User: The target is the CRISPR-associated protein Csx16 from Pseudomonadota.

Target sequence: MRWFITRHPGAKAWALNQSLNIDRFESHLVIDDIKPCDIVIGTLPIHLAEQVCCVGARYIHLSLTLPEHLRGRELTAHQMNQCDAKLTEYSITKIAPKER

Starting minibinder: MPKYVVKKDSDGYTYRIYRDGREVGVLYLNDPDFIPEEVYVEDNAIIIETVDGDIYRIKIVDRPLENFRNIYYQ

Computed backbone of the complex, before any changes:
Amino acid sequence: MRWFITRHPGAKAWALNQSLNIDRFESHLVIDDIKPCDIVIGTLPIHLAEQVCCVGARYIHLSLTLPEHLRGRELTAHQMNQCDAKLTEYSITKIAPKER
Amino acid sequence: MPKYVVKKDSDGYTYRIYRDGREVGVLYLNDPDFIPEEVYVEDNAIIIETVDGDIYRIKIVDRPLENFRNIYYQ
Repeated sequence: MRWFITRHPGAKAWALNQSLNIDRFESHLVIDDIKPCDIVIGTLPIHLAEQVCCVGARYIHLSLTLPEHLRGRELTAHQMNQCDAKLTEYSITKIAPKER
Repeated sequence: MPKYVVKKDSDGYTYRIYRDGREVGVLYLNDPDFIPEEVYVEDNAIIIETVDGDIYRIKIVDRPLENFRNIYYQ
């Protein structure tokens, strides 16, 4: 299953204008719904993206290279298409502290 | 051999990841449930140590994702 998970309305609008074949759009990660070999695309914080990787799913992060005057602002899908939107796959693991 | 560098922006929460001088990723570490204490590069991975004592290792998967219109093609 292919997921697009973001709380960013502009990111959702951007994804809807792409040919990404997303099965589910969600605003919140529900980790129990994610199965091994699923693909999760989104703007998750690192600790949630780690949970996606931990279950054996792939995490693909949407990132933007923004002009400074647009940084920190909510963007429309059109404005996001005008910025360098990039999809980057991350493999995230939580490292256990070394024992003494 | 590729060399990763991570740089913190002046806003205090944006971290830009460079590989051989090219920006290859951006991390926005401003979620109230994920607060970084240290961010650095080790063994071609980005390491984030949180204020809660958790340690995360982030590897960029080298995959051709330049065309974001067709990412499901497996």

Every structure and effect on binding here is computed, not measured.

What does p.Lys59Leu + p.Tyr72Trp do? Binder Lys59 pairs backbones with target Ser91, while helical Tyr72 has no lasting contact.

Model: The prediction is essentially unchanged. Leu59 keeps the backbone hydrogen bond, which needs no particular side chain. Trp72 reaches target Leu20, but binder Ile71 leaves that residue and binder Leu65 leaves target Leu87, so gains and losses may cancel.

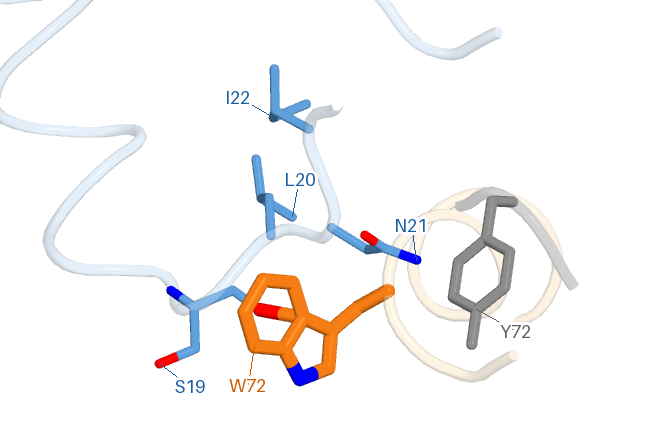
The p.Tyr72Trp site near target Leu20, with the old binder overlaid on the new pose, the old side chain gray, the new one orange and target residues blue. Dashes in these pictures mark polar contacts in a single prediction; the text counts only contacts that most of the models share.

User: And p.Ile48Gln + p.Val61His? Binder Ile48 grazes target Ile46. Loop residue Val61 pairs backbones with target Glu89 and rests against it and Ser91.

Model: This variant comes out behind in the prediction. His61 keeps the backbone pairing and hydrogen-bonds to target Ser91, while Gln48 presses against target Ile46. Contacts with target Pro45 and Leu20 disappear. A polar amide beside hydrophobic Ile46 may be costly, but neither substitution is tested alone.

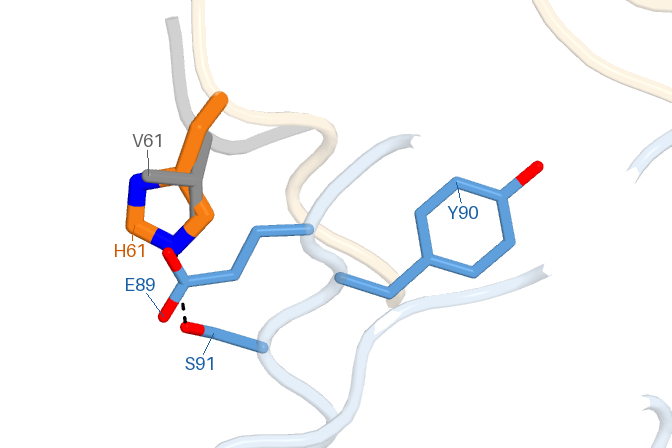
The p.Val61His substitution beside target Glu89, Tyr90 and Ser91.

User: What about p.Glu23Pro, at a binder strand position that just brushes target Lys86?

Model: The model rates it level with the running best, still the starting design. Pro23 is equally marginal to the interface, so there is probably little to lose.

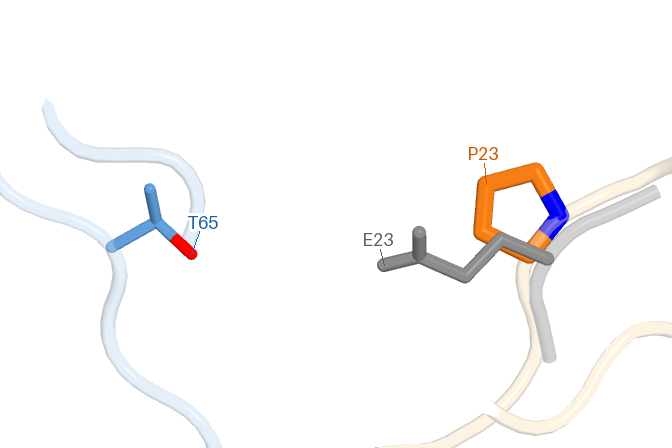
The p.Glu23Pro substitution near target Thr65.

User: How does p.Asp9Asn fare? Binder Asp9 lies in a loop without a persistent partner.

Model: Predicted binding holds steady. Asn9 finds no partner either, suggesting the charge does little in this pose. Binder Ile71 slips off target Leu20 at no evident cost.

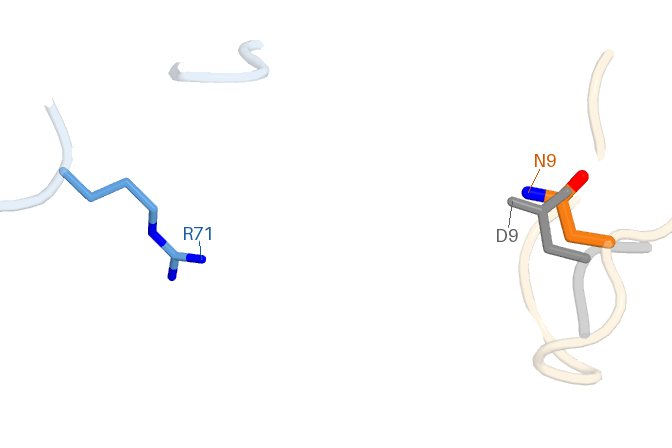
The p.Asp9Asn substitution near target Arg71.

User: Take p.Ile47Val + p.Val61Leu. Binder Ile47 doesn't engage the target, and Val61 meets target Glu89 and Ser91.

Model: It is neither a better nor a poorer predicted binder. Val47 stays out of the interface, and Leu61 reproduces valine's contacts, backbone bond included. Position 61 apparently has room for a slightly larger aliphatic group.

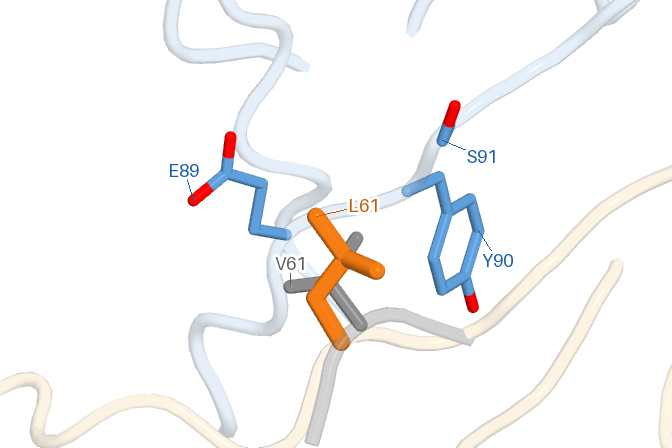
The p.Val61Leu substitution beside target Glu89, Tyr90 and Ser91.

User: What comes of p.Asp54Gln + p.Phe68Tyr? Binder Asp54 forms a salt bridge with target Lys94, and helical Phe68 skims target Leu20 and Leu87.

Model: The prediction hardly moves. Gln54 gives up the bridge, while Tyr68 settles against target Ile60 and Leu87 and hydrogen-bonds through its backbone to target Arg2. Either the bridge is worth little or the helix contacts compensate.

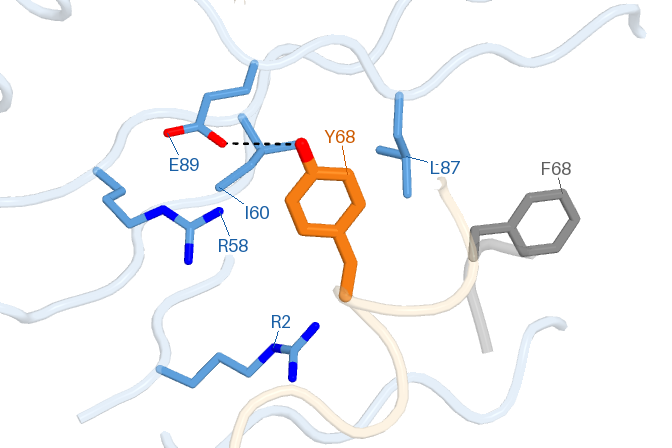
The p.Phe68Tyr site near target Arg2, Ile60 and Leu87, with the old binder overlaid on the new pose.

User: And p.Ile60Pro + p.Asn67Tyr? The binder's strand residue Ile60 lies against target Thr88 and Tyr90, while its helical Asn67 has no regular partner.

Model: By the model, it is about as likely to bind as the running best. Pro60 retains Tyr90 but loses Thr88. Tyr67 hydrogen-bonds to target Arg58 and leans on target Ile60, perhaps offsetting that loss.

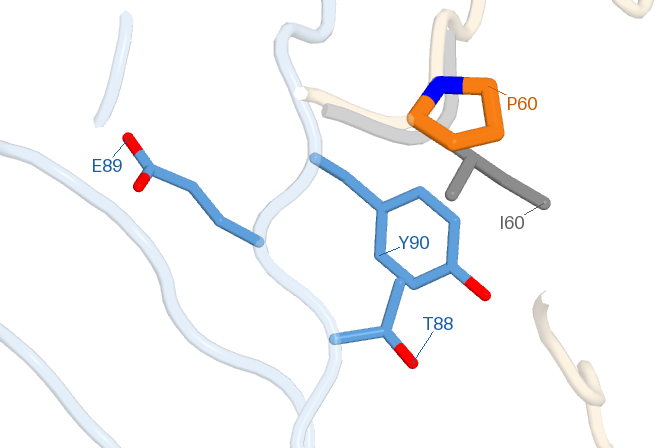
The p.Ile60Pro substitution beside target Thr88, Glu89 and Tyr90.

User: What about p.Leu27Lys + p.Ile71Tyr? Binder Leu27 sits on a strand against target Tyr90, and Ile71 touches target Leu20 and Leu87.

Model: That is a poorer predicted binder. Lys27 leaves Tyr90 for target Ile46 and His61, hydrogen-bonding to the backbone of target Leu44, and Tyr71 loses hold of the target. Putting a charge into a largely hydrophobic patch is a plausible cause, though the two effects can't be separated.

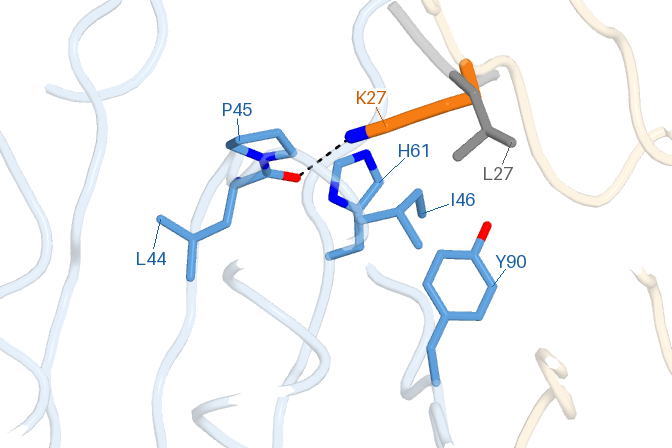
The p.Leu27Lys substitution among target Leu44, Ile46, His61 and Tyr90.

User: How about p.Ile55Ser + p.Gln74His? Binder Ile55 pairs backbones with target Ile95 and rests on it, while terminal Gln74 is unengaged.

Model: The predicted result is a tie. Ser55 preserves both contacts with Ile95, and His74 stays free. The backbone probably matters more than side-chain bulk at position 55.

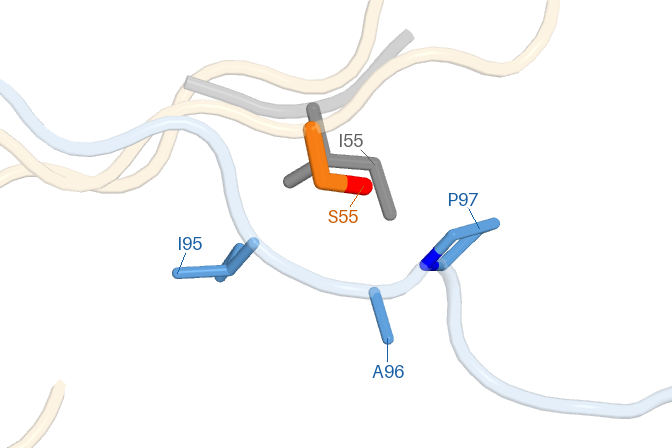
The p.Ile55Ser substitution beside target Ile95, Ala96 and Pro97.

User: What does p.Gly25Ser do? Binder Gly25 is in a strand, in faint contact with target Tyr90.

Model: This variant comes out ahead in the prediction and becomes the running best. Ser25 hydrogen-bonds to target Ser63 and Tyr90 and nestles against Thr88 and Tyr90. Nearby, binder Val26 gains a backbone bond to target His61, and binder Glu23 a salt bridge to target Lys86, though it also nears the like charge of target Asp84. Serine likely fills a small polar gap and steadies the strand, being less flexible than glycine.

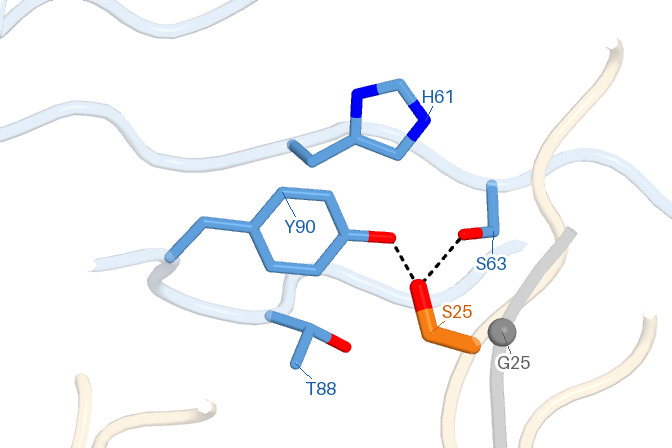
The p.Gly25Ser substitution among target His61, Ser63, Thr88 and Tyr90.

User: With Ser25 carried forward, what about p.Glu23Pro? Binder Glu23 now bridges to target Lys86 and lies near target Asp84.

Model: Predicted binding stays where it was. Pro23 only brushes Lys86. Attraction and repulsion vanish together, which may explain why the position again seems indifferent.

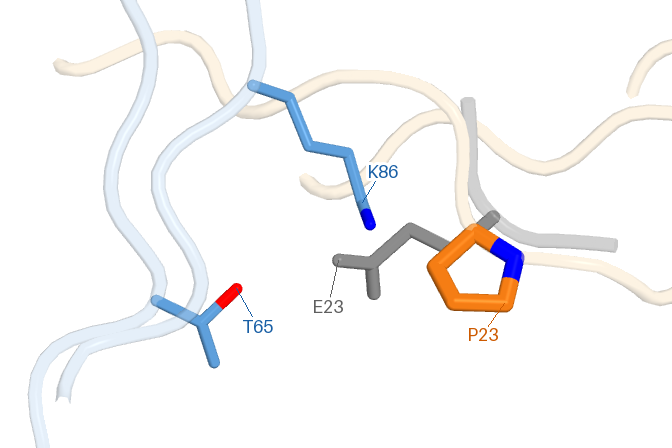
The p.Glu23Pro substitution near target Thr65 and Lys86.

User: And p.Leu65Ile? Binder Leu65, in the helix, contacts target Ile60 and Leu87.

Model: The model sees no real difference. Ile65 covers the same residues, so this hydrophobic surface seems to accept either shape.

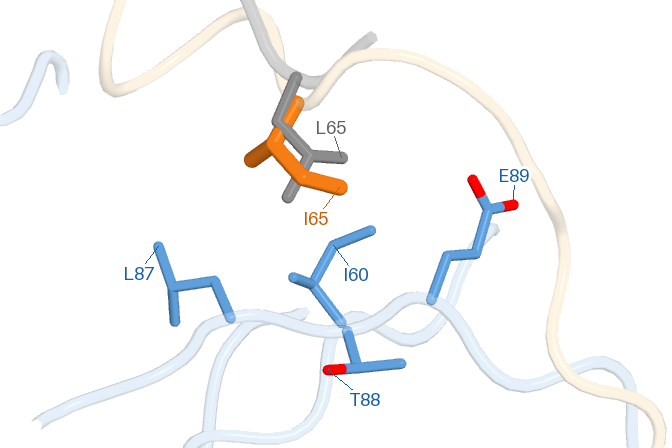
The p.Leu65Ile substitution near target Ile60 and Leu87.

User: What happens with p.Arg69Glu + p.Ile71Val? Binder Arg69 grazes target Gln18, Leu20 and Leu87, and Ile71 is currently disengaged.

Model: It draws level with the running best in the prediction. Neither new residue holds on to the target. Even a charge reversal is tolerated, suggesting this part of the helix contributes little.

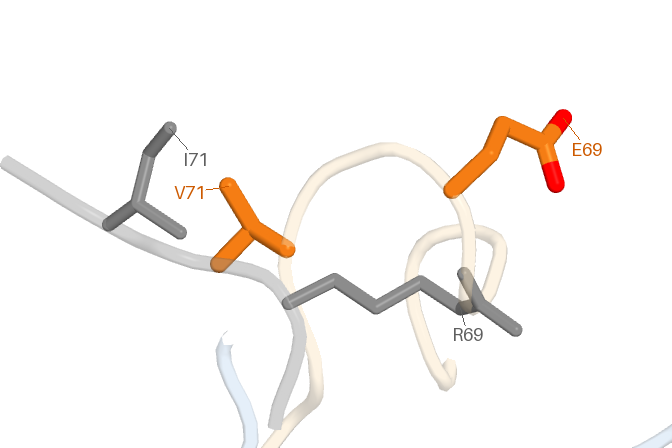
The p.Arg69Glu + p.Ile71Val sites, with the old binder overlaid on the new pose and no target residue near enough to draw.

User: How does p.Arg16Lys + p.Arg63Met do? Binder Arg16 is close to the like-charged target Arg71. Binder Arg63 bridges to target Glu89 but also approaches target Arg58.

Model: It is no more or less likely to bind, by the model. Lys16 stays clear of the target, and Met63 rests against Glu89 without a salt bridge. Relief from repulsion may balance the lost attraction.

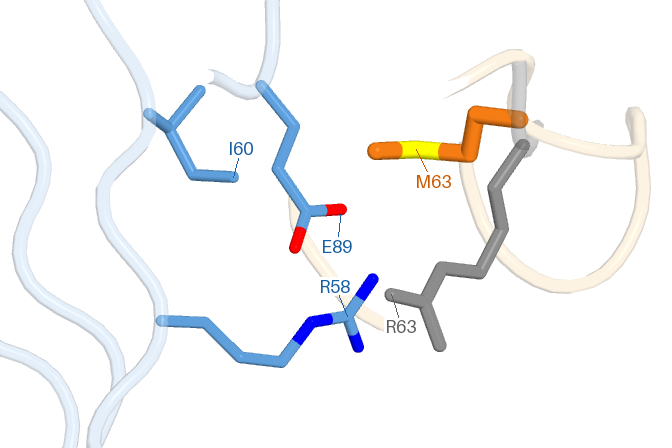
The p.Arg63Met substitution near target Arg58, Ile60 and Glu89.

User: And p.Asn67Glu + p.Ile71Gln? Binder Asn67 lightly brushes target Arg2, and Ile71 has no firm contact.

Model: Nothing much changes in predicted binding. Neither replacement finds a partner, while binder Phe68 trades contact with target Ile41 for a backbone bond to Arg2. The helix seems loosely placed.

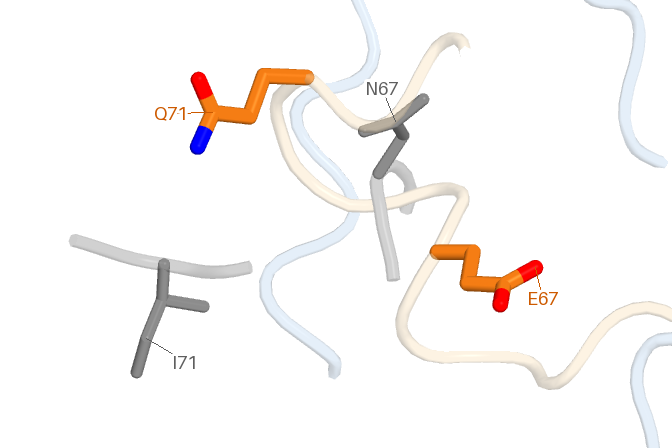
The p.Asn67Glu + p.Ile71Gln sites, with the old binder overlaid on the new pose and no target residue within drawing range.

User: What about p.Met1Gly + p.Asp9Glu? Binder Met1 is away from the interface, and Asp9 now just grazes target Arg71.

Model: This is a better predicted binder and takes over as the running best. Glu9 forms a salt bridge with Arg71, and binder Ile55 gains contact with target Lys98. Gly1 remains unengaged. Glutamate's extra methylene plausibly provides the reach, whereas the earlier asparagine offered neither length nor charge. Still, no variant separates the two substitutions.

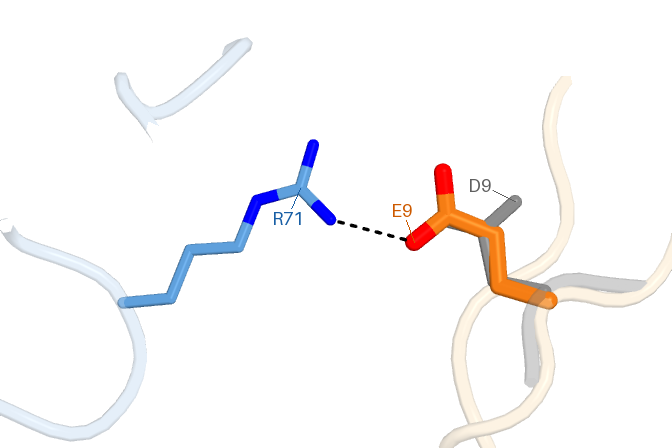
The p.Asp9Glu substitution beside target Arg71.

User: Which design is best overall?

Model: The one carrying p.Met1Gly + p.Asp9Glu + p.Gly25Ser. It comes out far ahead of the start in the prediction, with a confidently modelled interface.

Final sequence: GPKYVVKKESDGYTYRIYRDGREVSVLYLNDPDFIPEEVYVEDNAIIIETVDGDIYRIKIVDRPLENFRNIYYQ

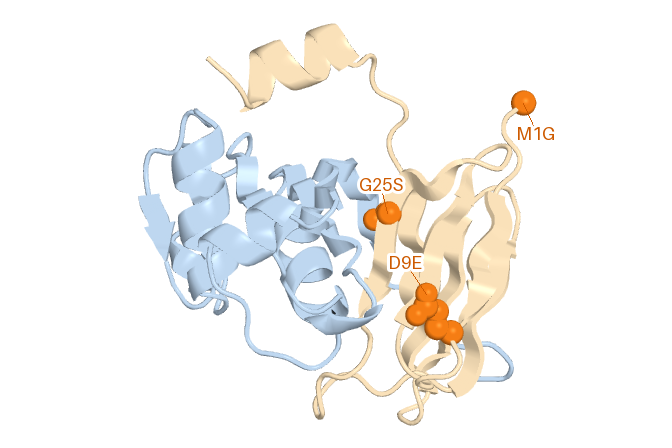
The final complex, with the target pale blue, the binder pale orange and side chains that differ from the start as orange spheres.

User: What does this target want from a binder?

Model: The predictions favor strand pairing, with the backbone of binder residues 55, 57, 59 and 61 bonded to target Ile95, Thr93, Ser91 and Glu89. That pairing survives the side-chain changes tried at 55, 59 and 61.

Beside it, the modelled interface uses hydrophobic and aromatic side chains: binder Leu27, Phe34, Tyr56, Ile58 and Ile60 cover the surface around target Ile46, His47 and Tyr90. The clearest single preference is serine over glycine at binder position 25, where a small hydroxyl-bearing side chain can hydrogen-bond to target Ser63 and Tyr90.

At the rim, the predictions favor glutamate at binder position 9, facing target Arg71, though it is only tested alongside Gly1. The salt bridges from binder positions 23, 54 and 63 look replaceable, and the helix tolerates many substitutions.

They argue against lysine at binder position 27 with tyrosine at 71, and against glutamine at 48 with histidine at 61. Both pairs put a polar group against target Ile46, so keeping its neighbors hydrophobic is the cautious inference.